# Reading a three-helix binder against a DUF1318 domain

The target is the DUF1318 domain-containing protein from Alphaproteobacteria, shown here as a sequence that may be one domain of it: MKKFIQTTLMAAIITGFAIGSAFAMDLSSAKSSGLIGEKPNGLVEATLPNPSADITDLVNTTNAGRLDVYKQMADKQAIPLKEVQAIAAQKIYDLAQPGEFLMKNGKWVKK

The binder starts as this 79-residue miniprotein: SNMTKEEVEKFAEEVLKELKEALKKAKTVKEAQDIAFETLDYVKEHLEGRDYRQLLRKVLEPAFEFIFKNFMLGNEENQ

The two are predicted to dock like this:
Amino acid sequence: MKKFIQTTLMAAIITGFAIGSAFAMDLSSAKSSGLIGEKPNGLVEATLPNPSADITDLVNTTNAGRLDVYKQMADKQAIPLKEVQAIAAQKIYDLAQPGEFLMKNGKWVKK
Amino acid sequence: SNMTKEEVEKFAEEVLKELKEALKKAKTVKEAQDIAFETLDYVKEHLEGRDYRQLLRKVLEPAFEFIFKNFMLGNEENQ
């Protein structure tokens, strides 16, 4: 079998969330508390109307980071962004913990 | 493609095995993405059309599973 993967990249991408999240709930806690749920497009959404500013910011920050990953994958492979998002969503749904909210048929359903 | 269906399946198994082993060494989202991209570049050298598109999905699935499990679902193992 030929070896075909030789990527050794040491790019130090410092995710600054450790500095900026000293006052806010993280995504794992928001999902376990039922305040944020996963959608079939691989993005998150607040589960309740009129979410707090902290939940709104967490949703926006999470979705921006996820879309960056999805767009890079879609662009590099010349495939529709929506197809990439659907593949990612399937894996996100598989990985969700018991009690976390997933959107199914337009409704929030606990895993 | 010059490959039979059985040859494509064996090729896909070998590709996915090597991909999953390489992903275990990735320490960042970018490294995991680059591993997936190198894998798909390799697949493109051997497959085209429907066979390529089908294996593309099978490459993206474990890549996303790894990326989300380790980096993007709320820090469950950064702890």

Every structure and binding effect discussed here is predicted from structural models; none has been measured.

## Helix 1, helix 2 and the tail

Take the starting design as the first baseline, meaning the best design so far. Does V15Y + Q33I + N75Y tighten or loosen the modelled complex with the target? In the binder, Val15 on helix 1 only grazes the target's Phe4, Gln33 on helix 2 packs against Met73, and Asn75 in the final loop brushes Asp26. The trio loosens the complex, and by a large predicted margin. The model finds no reliable placement, so there are no new contacts to read. Two bulky tyrosines may be hard to fit, but nothing separates the three replacements.

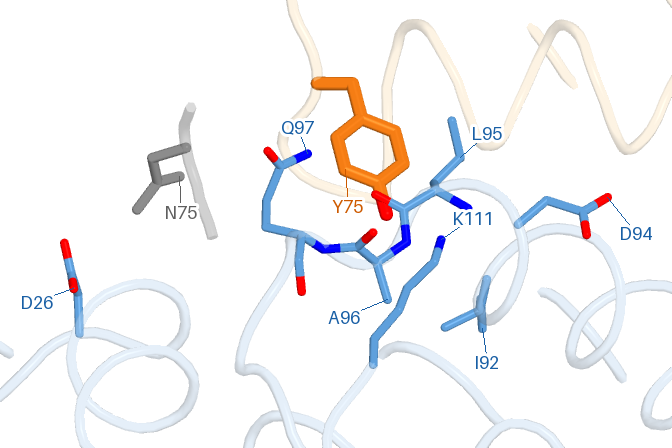
N75Y laid onto the earlier design's pose, near the target's Asp26, Ile92 and Leu95, with the old side chain gray, the new one orange and the target's residues blue. The close-ups each come from a single predicted structure, whose polar contacts are dashed; the description keeps to bonds found in a majority of the models.

The baseline is unchanged. True or false: with A22L + E31L + K69E, the binder is predicted to bind less well than the baseline? Binder Ala22 on helix 1 rests on the target's Ile5, Glu31 on helix 2 just reaches Met10, and Lys69 on helix 3 lies along Leu95. True, and much less well. Again no dependable pose emerges. Leu22 is larger than alanine and may crowd Ile5, though its two companions could be equally responsible.

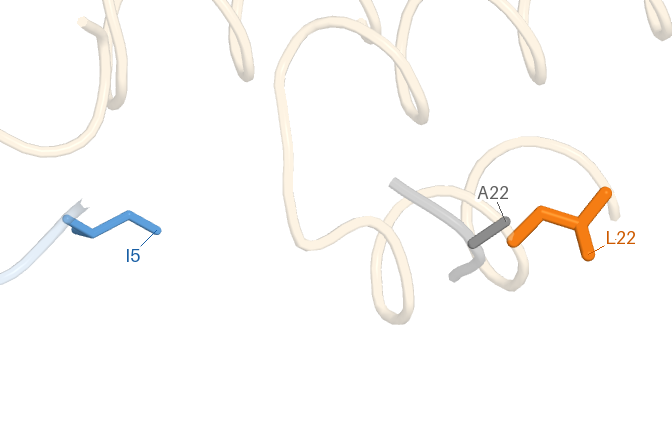
A22L beside the target's Ile5.

Suppose the same baseline acquires E18P + L60F + I67Q: which way would predicted binding move? Binder Glu18 on helix 1 packs on the target's Phe4, while on helix 3 Leu60 packs on Ile87 and Ile67 lightly touches Met73. Downward, and steeply, with no trustworthy interface left. Proline fits poorly inside a helix, which may be part of the trouble, but the trial cannot isolate it.

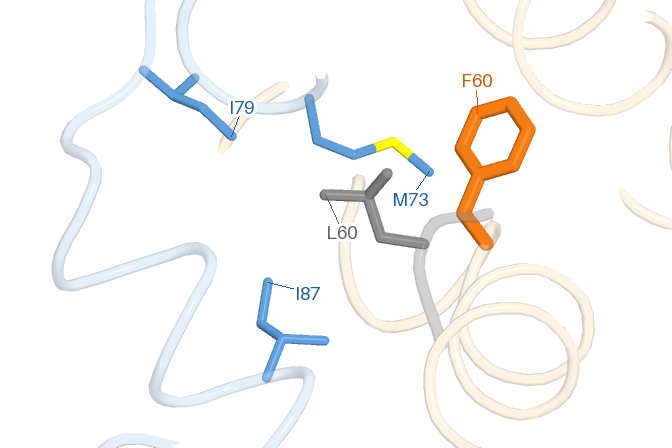
L60F laid onto the earlier design's pose, with the target's Met73, Ile79 and Ile87.

## Helix 2 and the C-terminal loop

Is F37D + L73M tolerated without loss of predicted affinity? Binder Phe37 on helix 2 packs on the target's Met73 and Lys76; Leu73, in the loop after helix 3, packs on Ile92 and Leu95. Yes, and affinity improves greatly in the model, so both replacements carry forward. The pose shifts. Asp37 now packs on Lys76 and hydrogen-bonds to Gln77 through both its backbone and its side chain, and binder Asp41 and Lys44 also gain hydrogen bonds to Gln77. Met73 keeps the contacts of Leu73. An acidic, polar residue plausibly suits a lysine and a glutamine better than a phenyl ring does, although the two replacements arrive together.

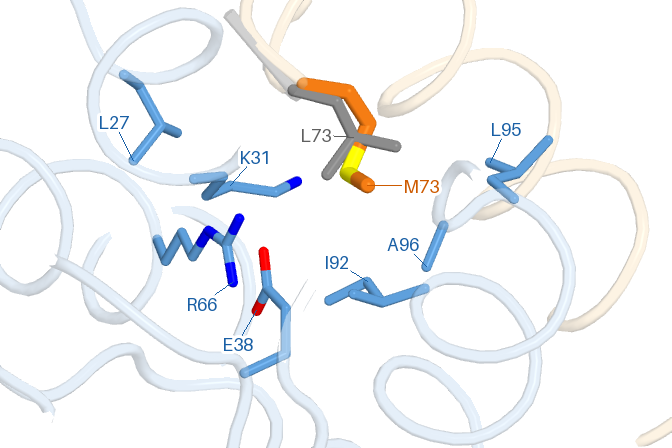
L73M among target residues including Leu27, Arg66, Ile92 and Leu95.

## Helix 3 along Ile87 and Lys91

With Asp37 and Met73 in the baseline, does the V29L + L60F + E61T variant bind the target more tightly in the model? Binder Val29 on helix 2 skims the target's Val69. On helix 3, Leu60 packs on Met73 and Ile87, and Glu61 lies against Lys91. No, far less tightly, and the pose is no longer reliable. Thr61 gives up a negative charge beside a lysine, a plausible cost, but the larger Phe60 is a suspect too.

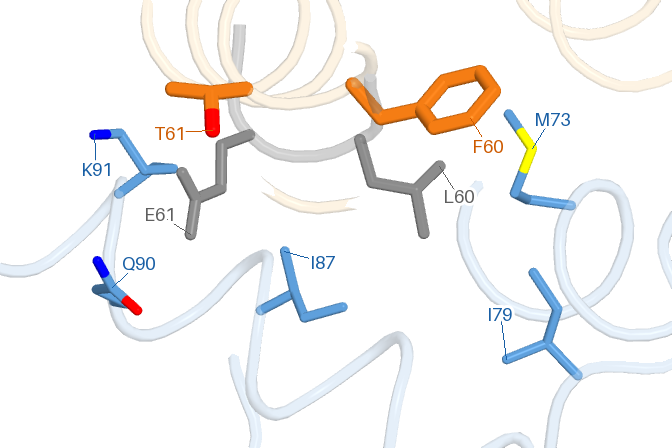
L60F and E61T laid onto the earlier design's pose, with the target's Met73, Ile79, Ile87, Gln90 and Lys91.

Now a gentler pair against that baseline: does T4S + E61Q tighten or loosen the predicted complex? Binder Thr4, near the start of the chain, has no steady contact with the target, and Glu61 again packs on Lys91. It loosens the complex, and heavily. Yet Gln61 still packs on Lys91, binder Glu65 gains a salt bridge to that lysine, and only Gln33's packing on Val69 disappears. Losing the charge at 61 may matter, but these contacts do not account for so large a drop.

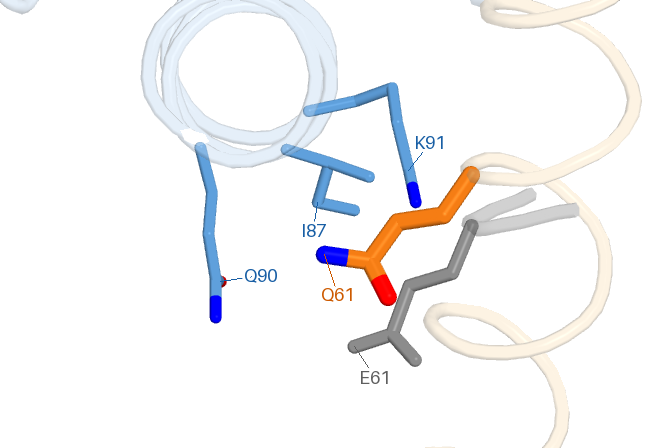
E61Q beside the target's Ile87, Gln90 and Lys91.

## Around Val69, Met73 and Arg66

True or false: with Q33L + E65K + M72P, the binder is predicted to bind less well than the baseline? Binder Gln33 on helix 2 packs on the target's Val69, and its side chain hydrogen-bonds to Val69's backbone and to Gln72. Glu65 on helix 3 packs on Lys91 and Leu95, and Met72 in the loop packs on Arg66 and Val69. False; it binds better in the model, and all three replacements join the baseline. Leu33 packs on Val69, Gln72 and Met73, Lys65 keeps the contacts of Glu65, and the backbone of Pro72 hydrogen-bonds to Arg66. Elsewhere, binder Asp34 forms a salt bridge with Lys76, and binder Met73 trades Ile92 for Leu27. A nonpolar side chain at 33 plausibly suits Val69 and Met73, but the gain belongs to the set.

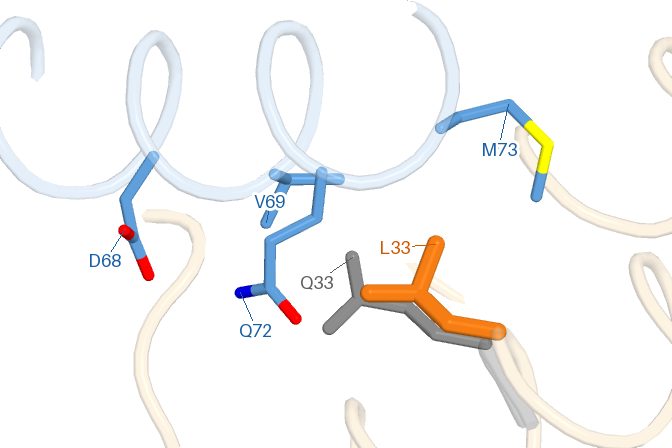
Q33L with the target's Asp68, Val69, Gln72 and Met73.

If this new baseline acquires L33R + K44A + F64V, which direction would binding most likely move? Binder Leu33 has the contacts just described, Lys44 on helix 2 hydrogen-bonds to the target's Gln77, and Phe64 on helix 3 packs on Met73, Val84, Ile87 and Ala88. Downward, by a large predicted step, with no dependable pose. Arg33 would set a charge against nonpolar Val69 and Met73, one likely cost among three.

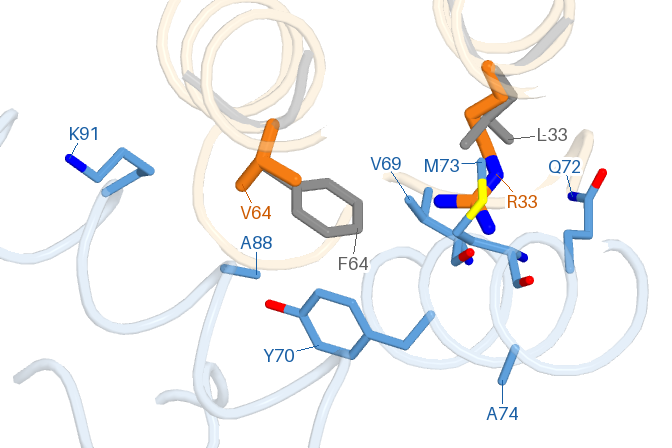
L33R and F64V laid onto the earlier design's pose, with target residues including Val69, Met73, Ala88 and Lys91.

Is K65I + F68I tolerated without loss of predicted affinity? Both binder residues sit on helix 3: Lys65 packs on the target's Lys91 and Leu95, and Phe68 on Arg66, Val69, Tyr70 and Ile92. No, much affinity is lost in the model, and the interface cannot be placed with confidence. Ile68 lacks the aromatic ring that Phe68 sets against Tyr70 and its neighbours, a reasonable but unisolated explanation.

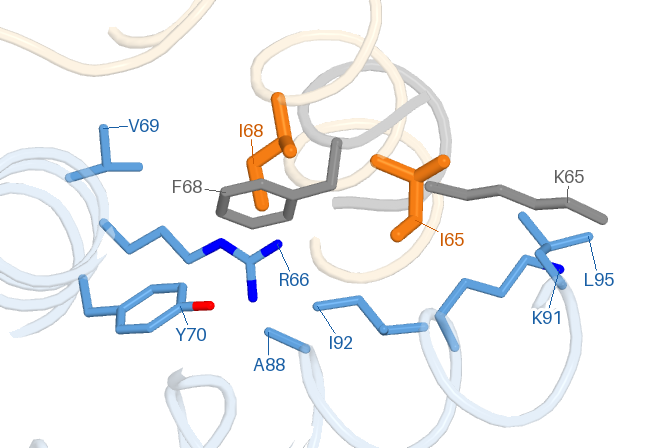
K65I and F68I with target residues including Arg66, Tyr70, Lys91, Ile92 and Leu95.

Does the F64L + M73E variant bind more tightly than the baseline in the model? Binder Phe64 has the contacts given above, while Met73 in the loop packs on the target's Leu27, Leu58, Thr61 and Thr62. No, about as tightly, so the baseline stays. Leu64 keeps Val84, Ile87 and Ala88 but drops Met73; Glu73 keeps only Leu27. Leucine is still nonpolar, which may be why the helix 3 contact largely survives.

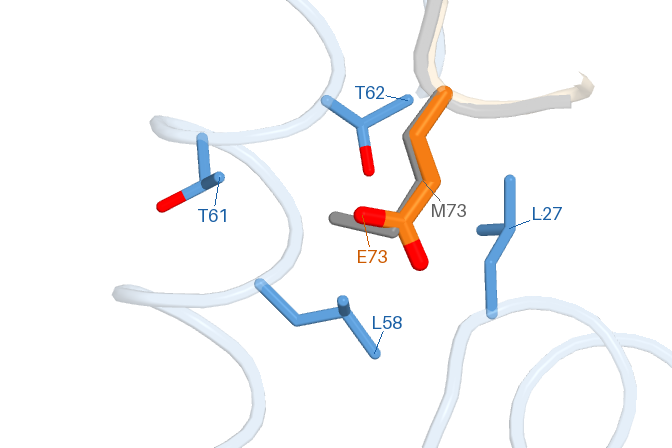
M73E beside the target's Leu27, Leu58, Thr61 and Thr62.

## Phe64 and its neighbours on helix 2

Does A36R + F64S tighten or loosen the predicted complex? Binder Ala36 on helix 2 barely meets the target's Met73, and Phe64 is in its usual place against Met73, Val84, Ile87 and Ala88. It loosens the complex severely, leaving no reliable pose. Ser64 is small and polar where the surroundings are mostly nonpolar, a likely penalty, though Arg36 may add its own.

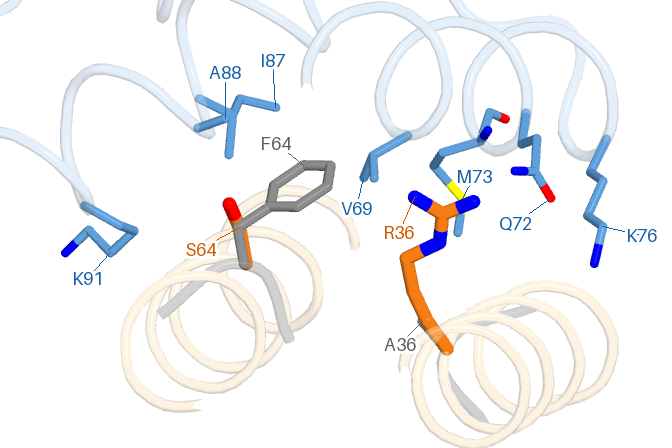
A36R and F64S laid onto the earlier design's pose, with target residues including Met73, Lys76, Ile87 and Ala88.

True or false: with L33I + D37F + F64L, predicted binding falls below the baseline? Binder Leu33 packs on the target's Val69, Gln72 and Met73, Asp37 packs on Lys76 and hydrogen-bonds to Gln77, and Phe64 holds its usual contacts. True, it falls far below, and no confident arrangement remains. Phe37 cannot offer the side-chain hydrogen bond of Asp37, so it may be costly here; Ile33 remains a second possibility.

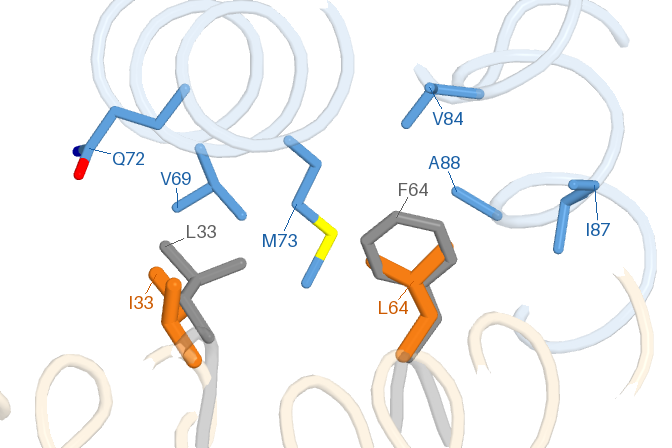
L33I and F64L with the target's Val69, Gln72, Met73, Val84, Ile87 and Ala88.

## Arg53, Phe68 and the last loop

Imagine the baseline with Y52D + R53F + F68Y: where would binding most likely go? On binder helix 3, Tyr52 scarcely touches the target's Gln77, Arg53 forms a salt bridge with Glu83, and Phe68 packs on Arg66, Val69, Tyr70 and Ile92. Down, by a wide predicted margin, with no settled pose. Phe53 has no charge to pair with Glu83, a probable contributor.

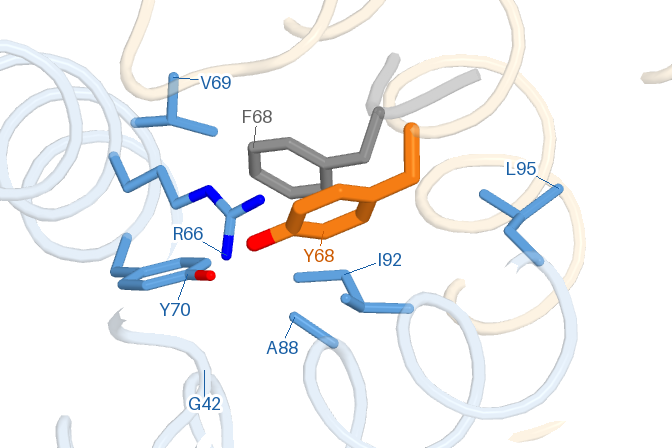
F68Y laid onto the earlier design's pose, with target residues including Arg66, Val69, Tyr70 and Ile92.

Is R53K + F68D tolerated without loss of predicted affinity? The old contacts are the same: binder Arg53 with the target's Glu83, and Phe68 with its four-residue patch. No, the modelled loss is large. The pose shifts, Lys53 makes no steady contact, and Asp68 only grazes Leu95. Binder Lys69 also leaves Leu95. An acidic group is a poor replacement for an aromatic ring against Val69 and Ile92, which probably hurts.

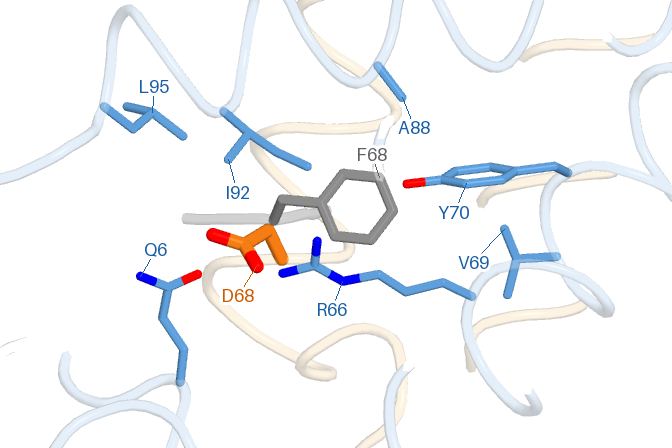
F68D with target residues including Arg66, Val69, Tyr70, Ile92 and Leu95.

Does the F68Y + G74L variant bind more tightly than the baseline in the model? Binder Phe68 packs as before, and Gly74 in the loop lightly touches the target's Gly65, Arg66 and Val69. No, far less tightly. Tyr68 gains a hydrogen bond to Tyr70 and keeps Arg66 and Ile92, but loses Val69; Leu74 packs on Gly65. The pose shifts, costing Pro72's backbone hydrogen bond to Arg66 and Met73's packing on Leu27. Leu74's added bulk may disturb the loop, but the pair leaves this open.

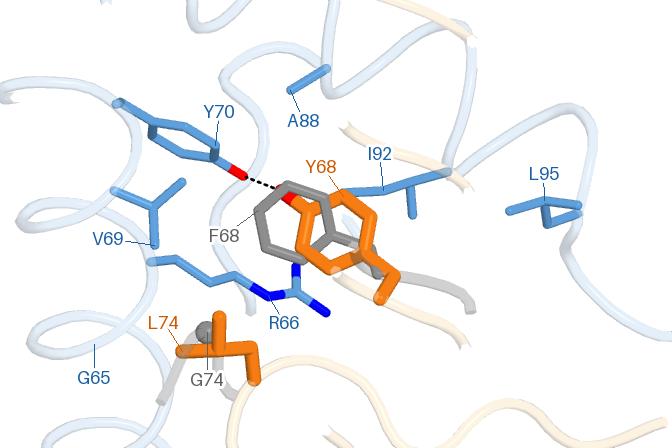
F68Y and G74L with target residues including Gly65, Arg66, Val69, Tyr70 and Ile92.

Does F64W + M73T + G74F tighten or loosen the predicted complex? The baseline's Phe64, Met73 and Gly74 hold the contacts already described. It loosens the complex, plainly though less drastically than many others. Trp64 reaches Val69, Tyr70 and Lys91 but leaves the target's Met73; Phe74 packs on Gly65, Arg66 and Val69; Thr73 barely meets Leu27. The shorter Thr73 gives up most of methionine's nonpolar contact, a possible reason that extra aromatic packing does not compensate.

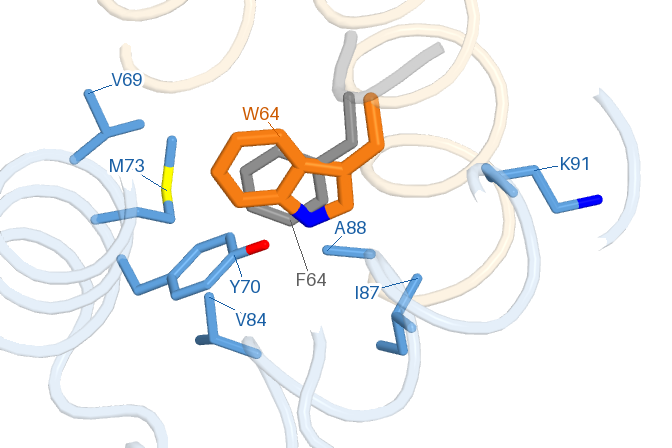
F64W with target residues including Val69, Tyr70, Met73, Ile87 and Lys91.

True or false: with F64Y + K69A, the binder is predicted to bind less well than the baseline? Binder Phe64 packs on the target's Met73, Val84, Ile87 and Ala88, and Lys69, further along helix 3, packs on Leu95. True, much less well, and the model offers no reliable pose. Tyr64 adds a polar hydroxyl near nonpolar residues, while Ala69 shortens the reach towards Leu95; either could matter.

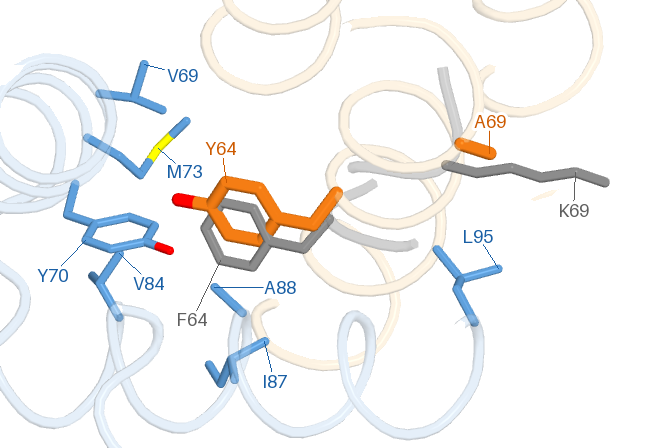
F64Y and K69A with target residues including Met73, Val84, Ile87, Ala88 and Leu95.

The best design is therefore the baseline carrying Q33L, F37D, E65K, M72P and L73M, predicted to bind far better than the start: SNMTKEEVEKFAEEVLKELKEALKKAKTVKEALDIADETLDYVKEHLEGRDYRQLLRKVLEPAFKFIFKNFPMGNEENQ

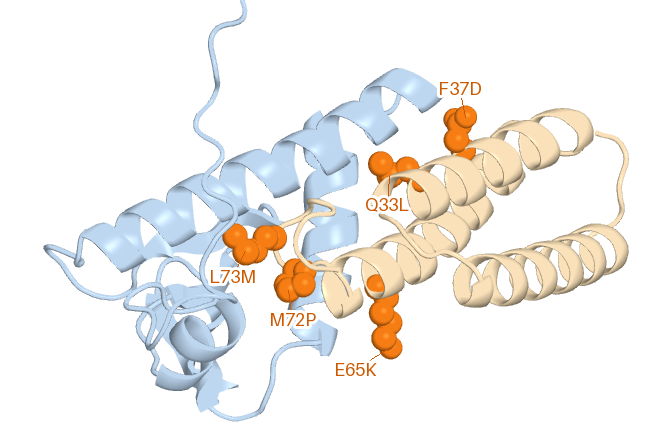
The whole final complex, with the target pale blue, the binder pale orange, and the side chains that differ from the start shown as orange spheres.

## What this target wants from a binder

The predictions favor a nonpolar stripe on helix 3, with Leu60 and Phe64 facing the target's Met73 and Ile87, and Phe68 covering Arg66, Val69, Tyr70 and Ile92. At 64, leucine holds level in one pairing, while valine, serine, tyrosine and tryptophan all appear in weaker variants. At 68, isoleucine, tyrosine and aspartate do too. Leucine at 33 extends the stripe onto helix 2.

Around it, polar partners matter: Asp37, Asp41 and Lys44 for Gln77, Asp34 for Lys76, and Arg53 for Glu83. Glu61 is best left alone beside Lys91, and Lys69 beside Leu95. In the loop, Pro72 and Met73 belong to the best design, though glutamate at 73 is level when paired with F64L.

What the predictions advise against is charge at 33 or 68, a small polar residue at 64, and phenylalanine at 37, 53 or 60. Nearly all these replacements were tried in company, so each is a strong hint rather than a settled rule.